# Mutating a minibinder against a GNAT family N-acetyltransferase

The target is a GNAT family N-acetyltransferase from Alcaligenaceae.

Target sequence: MLVEAASLCLVDQDLTLRLDITCHHNPVEGWPAFYQFSMQQNDQIAGVIHLRIGDQAELTGHLGHIGYEVFPDFRGQRFALRATQLLLPLARQNGLQELWITCNPDNVPSLKTCMRLGADYIDQVPVPEDCPMYERGERVKCRFRLRL

Starting minibinder: MSSFKEELVKELLEILHRAAEASGERYLVLRGSIEETEESIRKLKDAPDEELEKAVKRVLKSLWEMFGMEVFEDIKSILEKVKSR

All structures and effects on binding described here are computed by a structure prediction model, not measured in a laboratory.

## Design 1: V29A

Q: Binder V29, in helix 2, rests against target I45 and V48. What does trimming it to alanine do?

A: Predicted affinity is about the same. A29 keeps target V48 and trades I45 for F71, which may even out. The starting design remains the current lead.

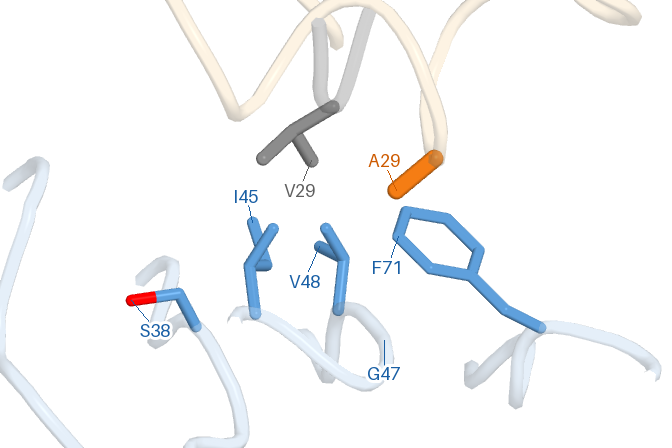
V29A near target I45, V48 and F71, with the old side chain gray, the new one orange and target residues blue. In every panel, a dashed line is a polar contact in that particular model; the discussion ignores those that don't recur across predictions.

## Design 2: F72Y

Q: In helix 4, binder F72 lies along the target loop of H25, N26 and P27. Does tyrosine's added hydroxyl matter?

A: Computed binding holds level, so F72 stays. Y72 still meets target H25 and P27, and its hydroxyl finds no evident hydrogen-bond partner.

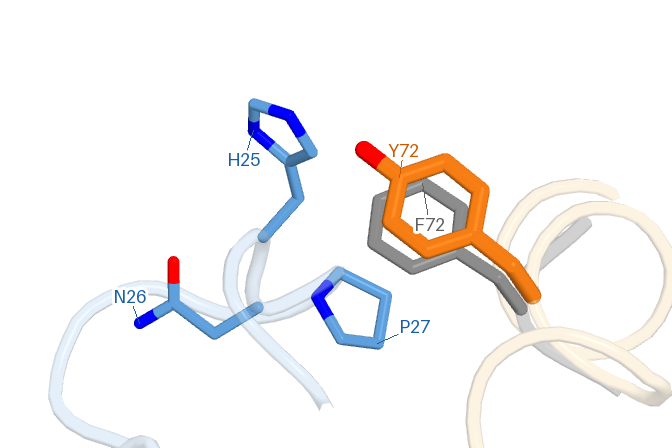
F72Y beside target H25, N26 and P27.

## Design 3: E65Q

Q: Binder E65, in helix 3, hydrogen-bonds through its backbone to target Q36. What follows when glutamine removes the charge?

A: There is no clear predicted change, and E65 is retained. Q65 only grazes target F34, Q36, H50, L63 and P132. The charge seems dispensable in the current lead.

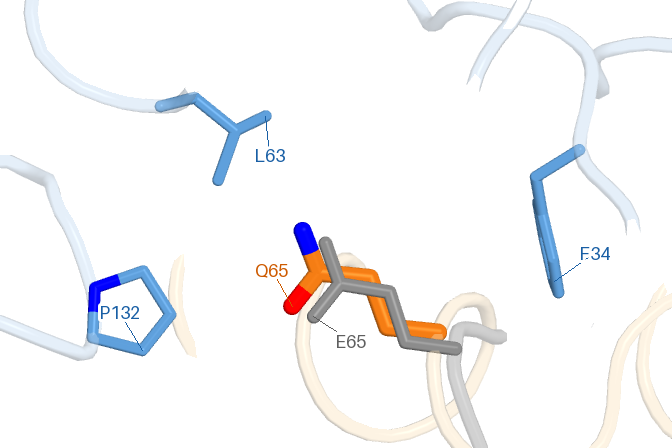
E65Q with target F34, L63 and P132.

## Design 4: M66S

Q: Binder M66, in helix 3, brushes target I21 and Q36. How does a small, polar serine compare?

A: The two are computed to bind alike, so M66 stays. Serine makes the same faint contacts, suggesting that the long side chain adds little.

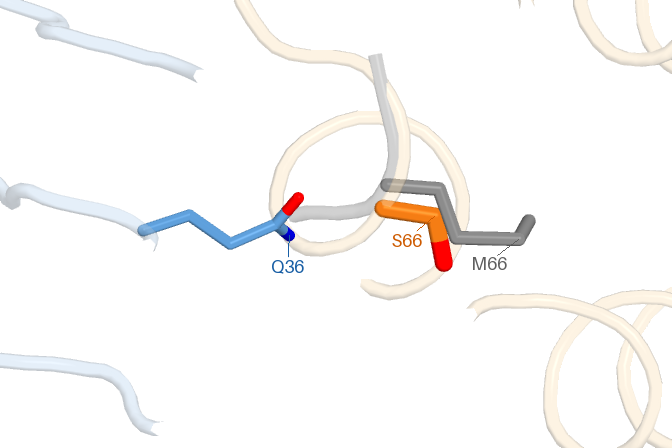
M66S next to target Q36.

## Design 5: K61E

Q: Binder K61, in helix 3, leans on target W31 and forms a salt bridge with target E58. What happens if its charge is reversed?

A: Predicted affinity hardly moves, and the mutation is dropped. E61 hydrogen-bonds to target W31 and contacts P132. Binder K57 gains contact with target W31 and a salt bridge to D130, while binder R58 bonds to the backbone of target E129. These may offset the lost bridge.

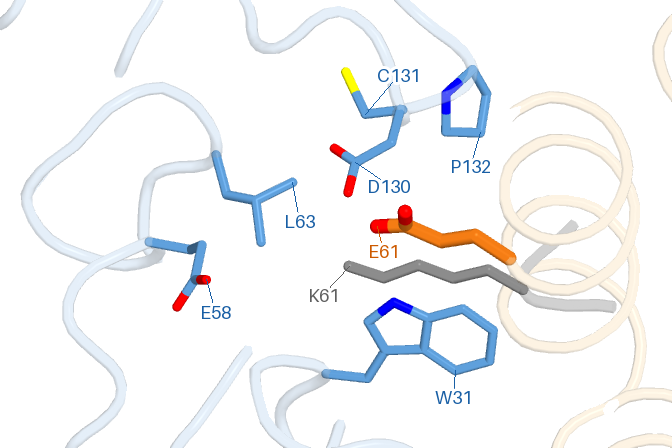
K61E among target W31, E58, D130 and P132.

## Design 6: L60M

Q: Binder L60, in helix 3, only just reaches target W31. Does a more flexible methionine change anything?

A: The mutation is computed to be neutral, and L60 stays. M60 remains just as marginal to target W31.

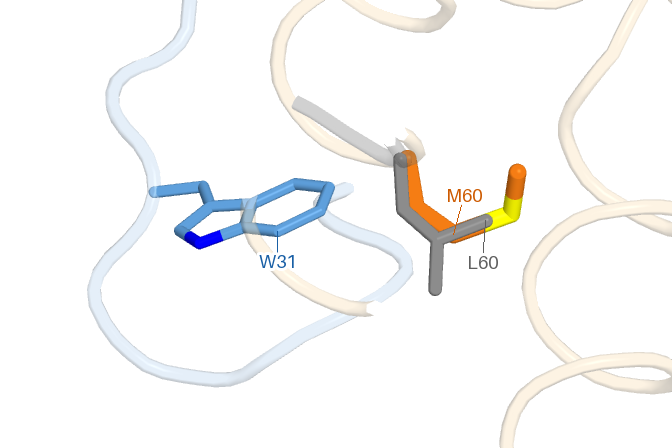
L60M near target W31.

## Design 7: E65S

Q: Binder E65 holds target Q36 through its backbone. What if the side chain shrinks to serine?

A: Computed binding is essentially unchanged, so the current lead stands. The S65 backbone bonds to target Q36 and H50, interactions that need no long side chain.

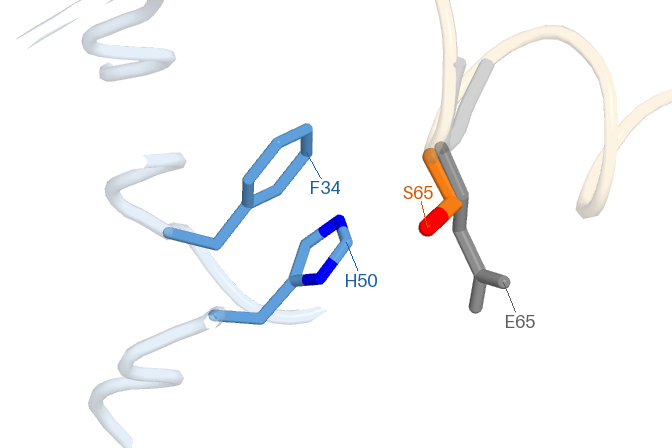
E65S with target F34 and H50.

## Design 8: F72N

Q: The ring of binder F72 covers target H25, N26 and P27. How does a smaller, polar asparagine fare?

A: It brings a predicted gain, and F72N joins the current lead. N72 keeps contact with target P27 and hydrogen-bonds to the backbone of H25. Neither phenylalanine nor tyrosine makes that bond, so the loop probably suits a short polar partner better than a ring.

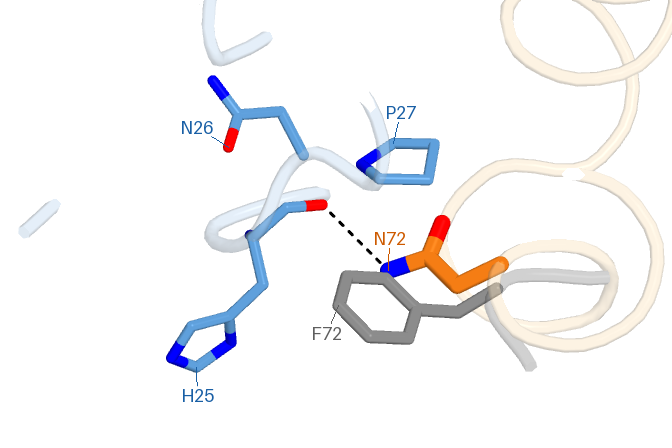
F72N beside target H25, N26 and P27.

## Design 9: M69R

Q: Binder M69, in helix 4, nestles against target C23, H24 and H25. What does arginine do here?

A: Computed binding goes down, and M69 stays. R69 only skims target C23 and H25, and a backbone bond from binder M66 to target Q36 disappears. The charged group likely cannot reproduce methionine's close nonpolar fit.

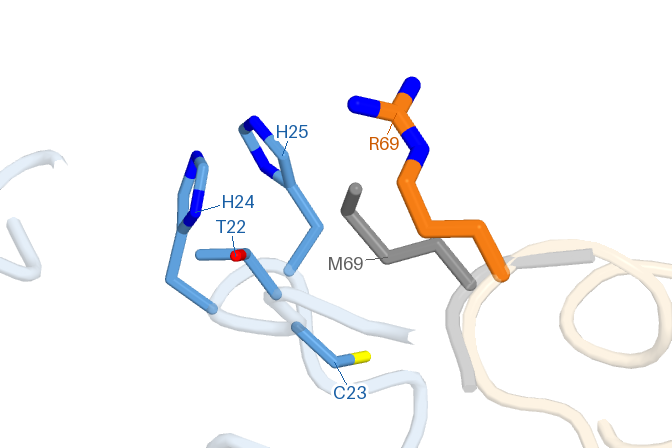
M69R with target T22, C23, H24 and H25.

## Design 10: S40R

Q: Binder S40, in helix 2, hydrogen-bonds to target E135. What comes of placing arginine opposite this acid?

A: The result is a predicted loss, so S40 is kept. R40 forms a salt bridge with target E135, bonds to the D130 backbone and contacts P132, and binder R58 gains a bridge to target D130. However, binder V29 loses target I45, binder R58 loses target C131, and binder E65 loses its bond to target Q36. The bulky residue may shift the whole binder, costing more than it gains locally.

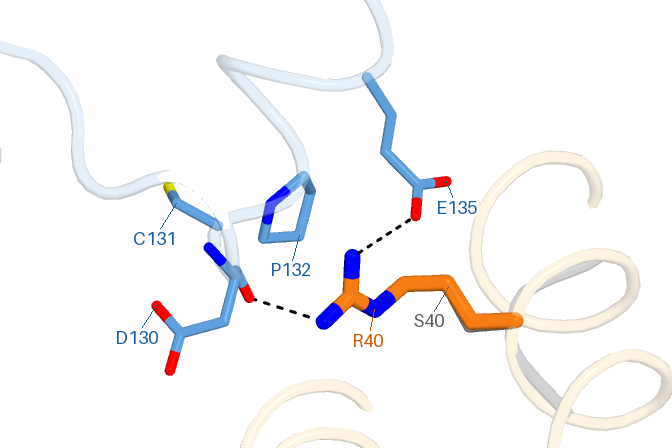
S40R near target D130, C131, P132 and E135, with the old binder laid onto the new pose.

## Design 11: W64Y

Q: Binder W64, in helix 3, sits among target C23, N26, P27, W31, P32 and F34. How does tyrosine compare?

A: Predicted affinity is higher, and W64Y is carried forward with F72N. Y64 preserves most of the packing and hydrogen-bonds to the backbone of target P32. An aromatic ring that also supplies this bond probably suits the pocket better, even though binder R26 loses a salt bridge to target D20.

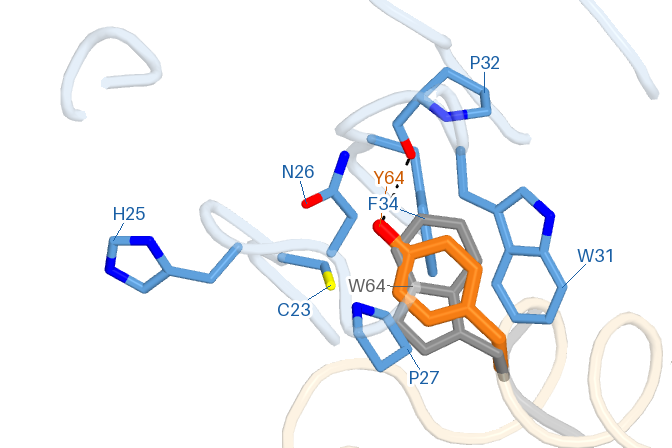
W64Y among target C23, N26, P27, W31, P32 and F34.

## Design 12: E25K

Q: Binder E25, in helix 2, forms a salt bridge with target R18. What does a positive lysine do?

A: Computed binding stays about level, and E25 remains. K25 loses the bridge and lightly brushes target I45, so the ion pair appears to contribute little.

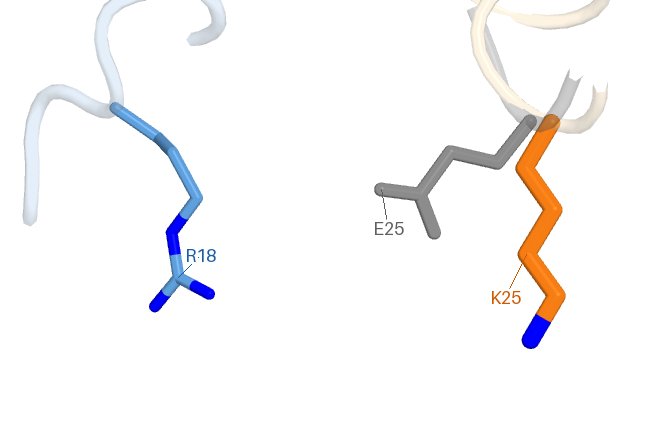
E25K near target R18.

## Design 13: K61F

Q: Binder K61 still contacts target W31 and pairs with target E58. What if it becomes phenylalanine?

A: The mutation is computed to be favorable, and the current lead now carries K61F, W64Y and F72N. F61 fits against target W31, L63 and P132, a nonpolar patch that likely suits a ring better than either lysine or glutamate. Binder E65 also gains a salt bridge to target R52, and binder K57 reaches target D130, both of which may help.

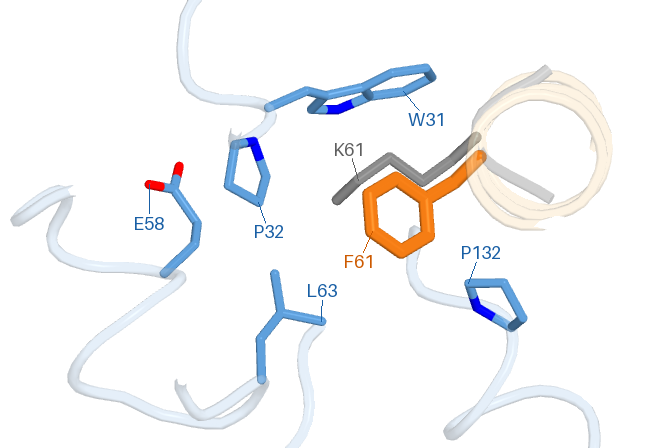
K61F among target W31, E58, L63 and P132.

## Design 14: K10E

Q: Binder K10, in helix 1, has no lasting contact with the target. Does reversing its charge register?

A: Predicted affinity is much the same, and K10 stays. E10 also lies away from the interface, which probably explains the indifference.

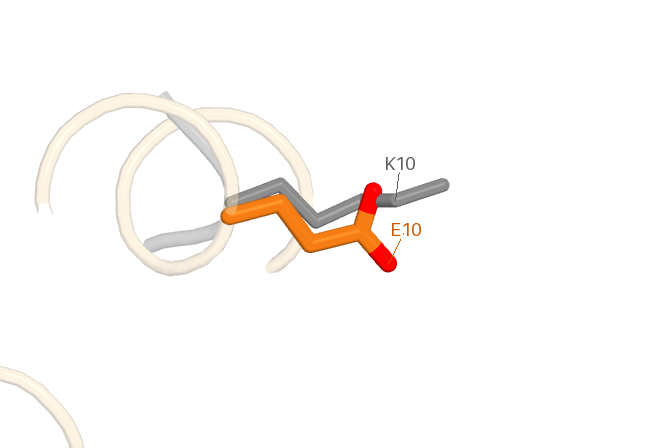
K10E, with no target residue near enough to draw.

## Design 15: R58W

Q: Binder R58, in helix 3, bonds to the backbone of target E129 and runs along D130, C131 and P132. How does tryptophan fare?

A: Predicted affinity is lower, so R58 is retained. W58 keeps the loop packing and adds target H62, and binder F61 gains target P32. Yet the backbone bond is gone, as are the links from binder S40, K54 and K57 to target E135, E129 and D130, respectively. Extra packing apparently cannot replace this largely polar network.

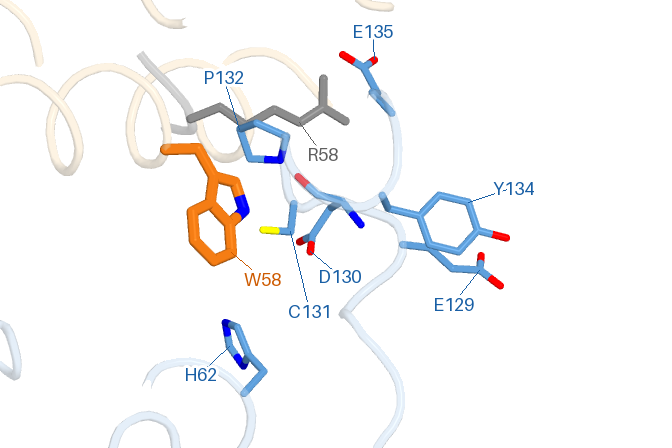
R58W with target H62, E129, D130, C131, P132 and E135.

## Design 16: E65V

Q: Binder E65 now makes backbone bonds to target Q36 and H50 and a salt bridge to R52. What does valine do?

A: It is computed to be unfavorable, and E65 stays. V65 keeps the bond to target Q36 and rests on H50, but cannot pair with R52. Binder E25 and M66 also lose their links to target R18 and Q36. Glutamine and serine are tolerated in a design without the R52 bridge, so the loss may reflect that newer bridge, valine's poor fit in a helix, or both.

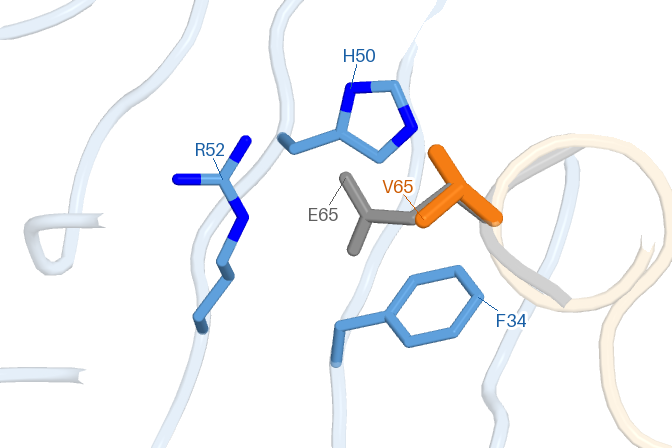
E65V with target F34, H50 and R52.

## Design 17: R26Q

Q: Binder R26, in helix 2, lies against target D20 and I21 and hydrogen-bonds to Q36. How does glutamine compare?

A: Neither a gain nor a loss is predicted, and R26 stays. Q26 gives up target I21 but keeps D20 and the Q36 bond, suggesting that the charge is optional.

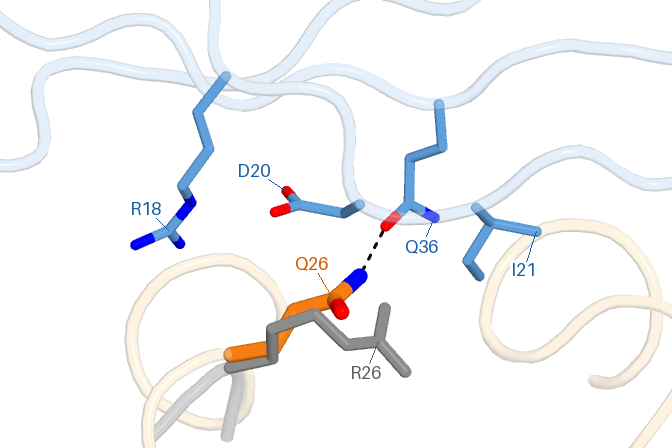
R26Q near target D20, I21 and Q36.

## Design 18: E25L

Q: Binder E25 pairs with target R18. What happens with a nonpolar leucine?

A: Computed binding shows no real shift, and the current lead is unchanged. L25 makes no persistent target contact, again suggesting that this bridge is expendable.

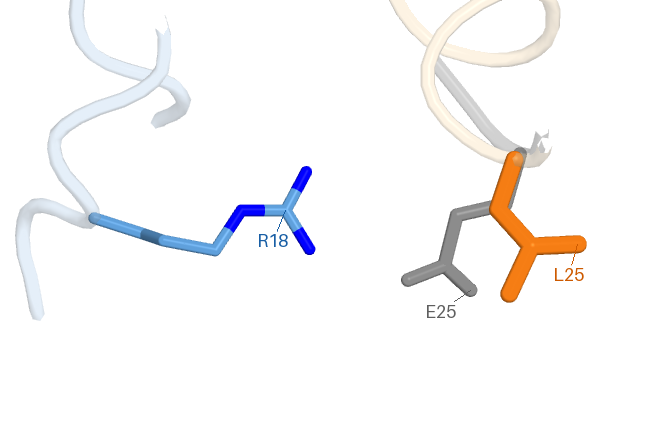
E25L near target R18.

## The design with K61F, W64Y and F72N

The best design overall is design 13, whose three mutations together give a large predicted gain over the start, with a confidently modelled interface.

Final sequence: MSSFKEELVKELLEILHRAAEASGERYLVLRGSIEETEESIRKLKDAPDEELEKAVKRVLFSLYEMFGMEVNEDIKSILEKVKSR

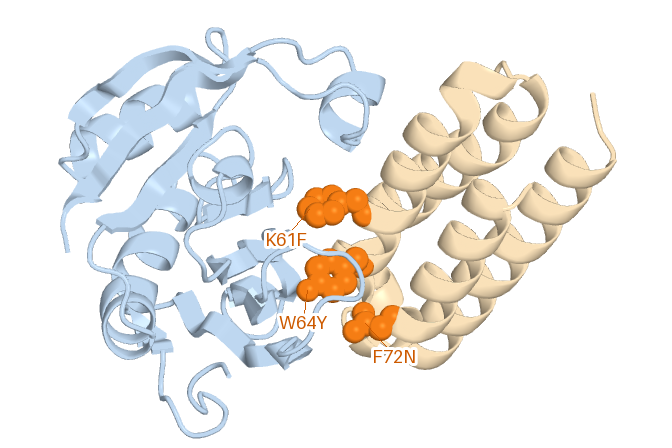
The final complex, with the target pale blue, the binder pale orange and the side chains that differ from the start as orange spheres.

## What this target wants from a binder

The predictions favor an interface carried by binder helices 3 and 4. Position 61 does best with a nonpolar ring against target W31, L63 and P132. Positions 64 and 72 favor side chains that combine packing with a hydrogen bond to the target backbone: tyrosine to P32 and asparagine to H25.

They also favor keeping the binder's nonpolar M69 against target C23 to H25, its R58 along the target's E129 to P132 loop, its small S40 at target E135, and its acidic E65 opposite target R52 once binder F61 is present. Binder positions 10, 25, 26, 29, 60 and 66 tolerate the mutations tried.

The choices to avoid are arginine at binder positions 40 and 69, tryptophan at 58 and valine at 65. Each of these predicted losses comes with broken contacts elsewhere, so a mutation is best judged across the whole interface.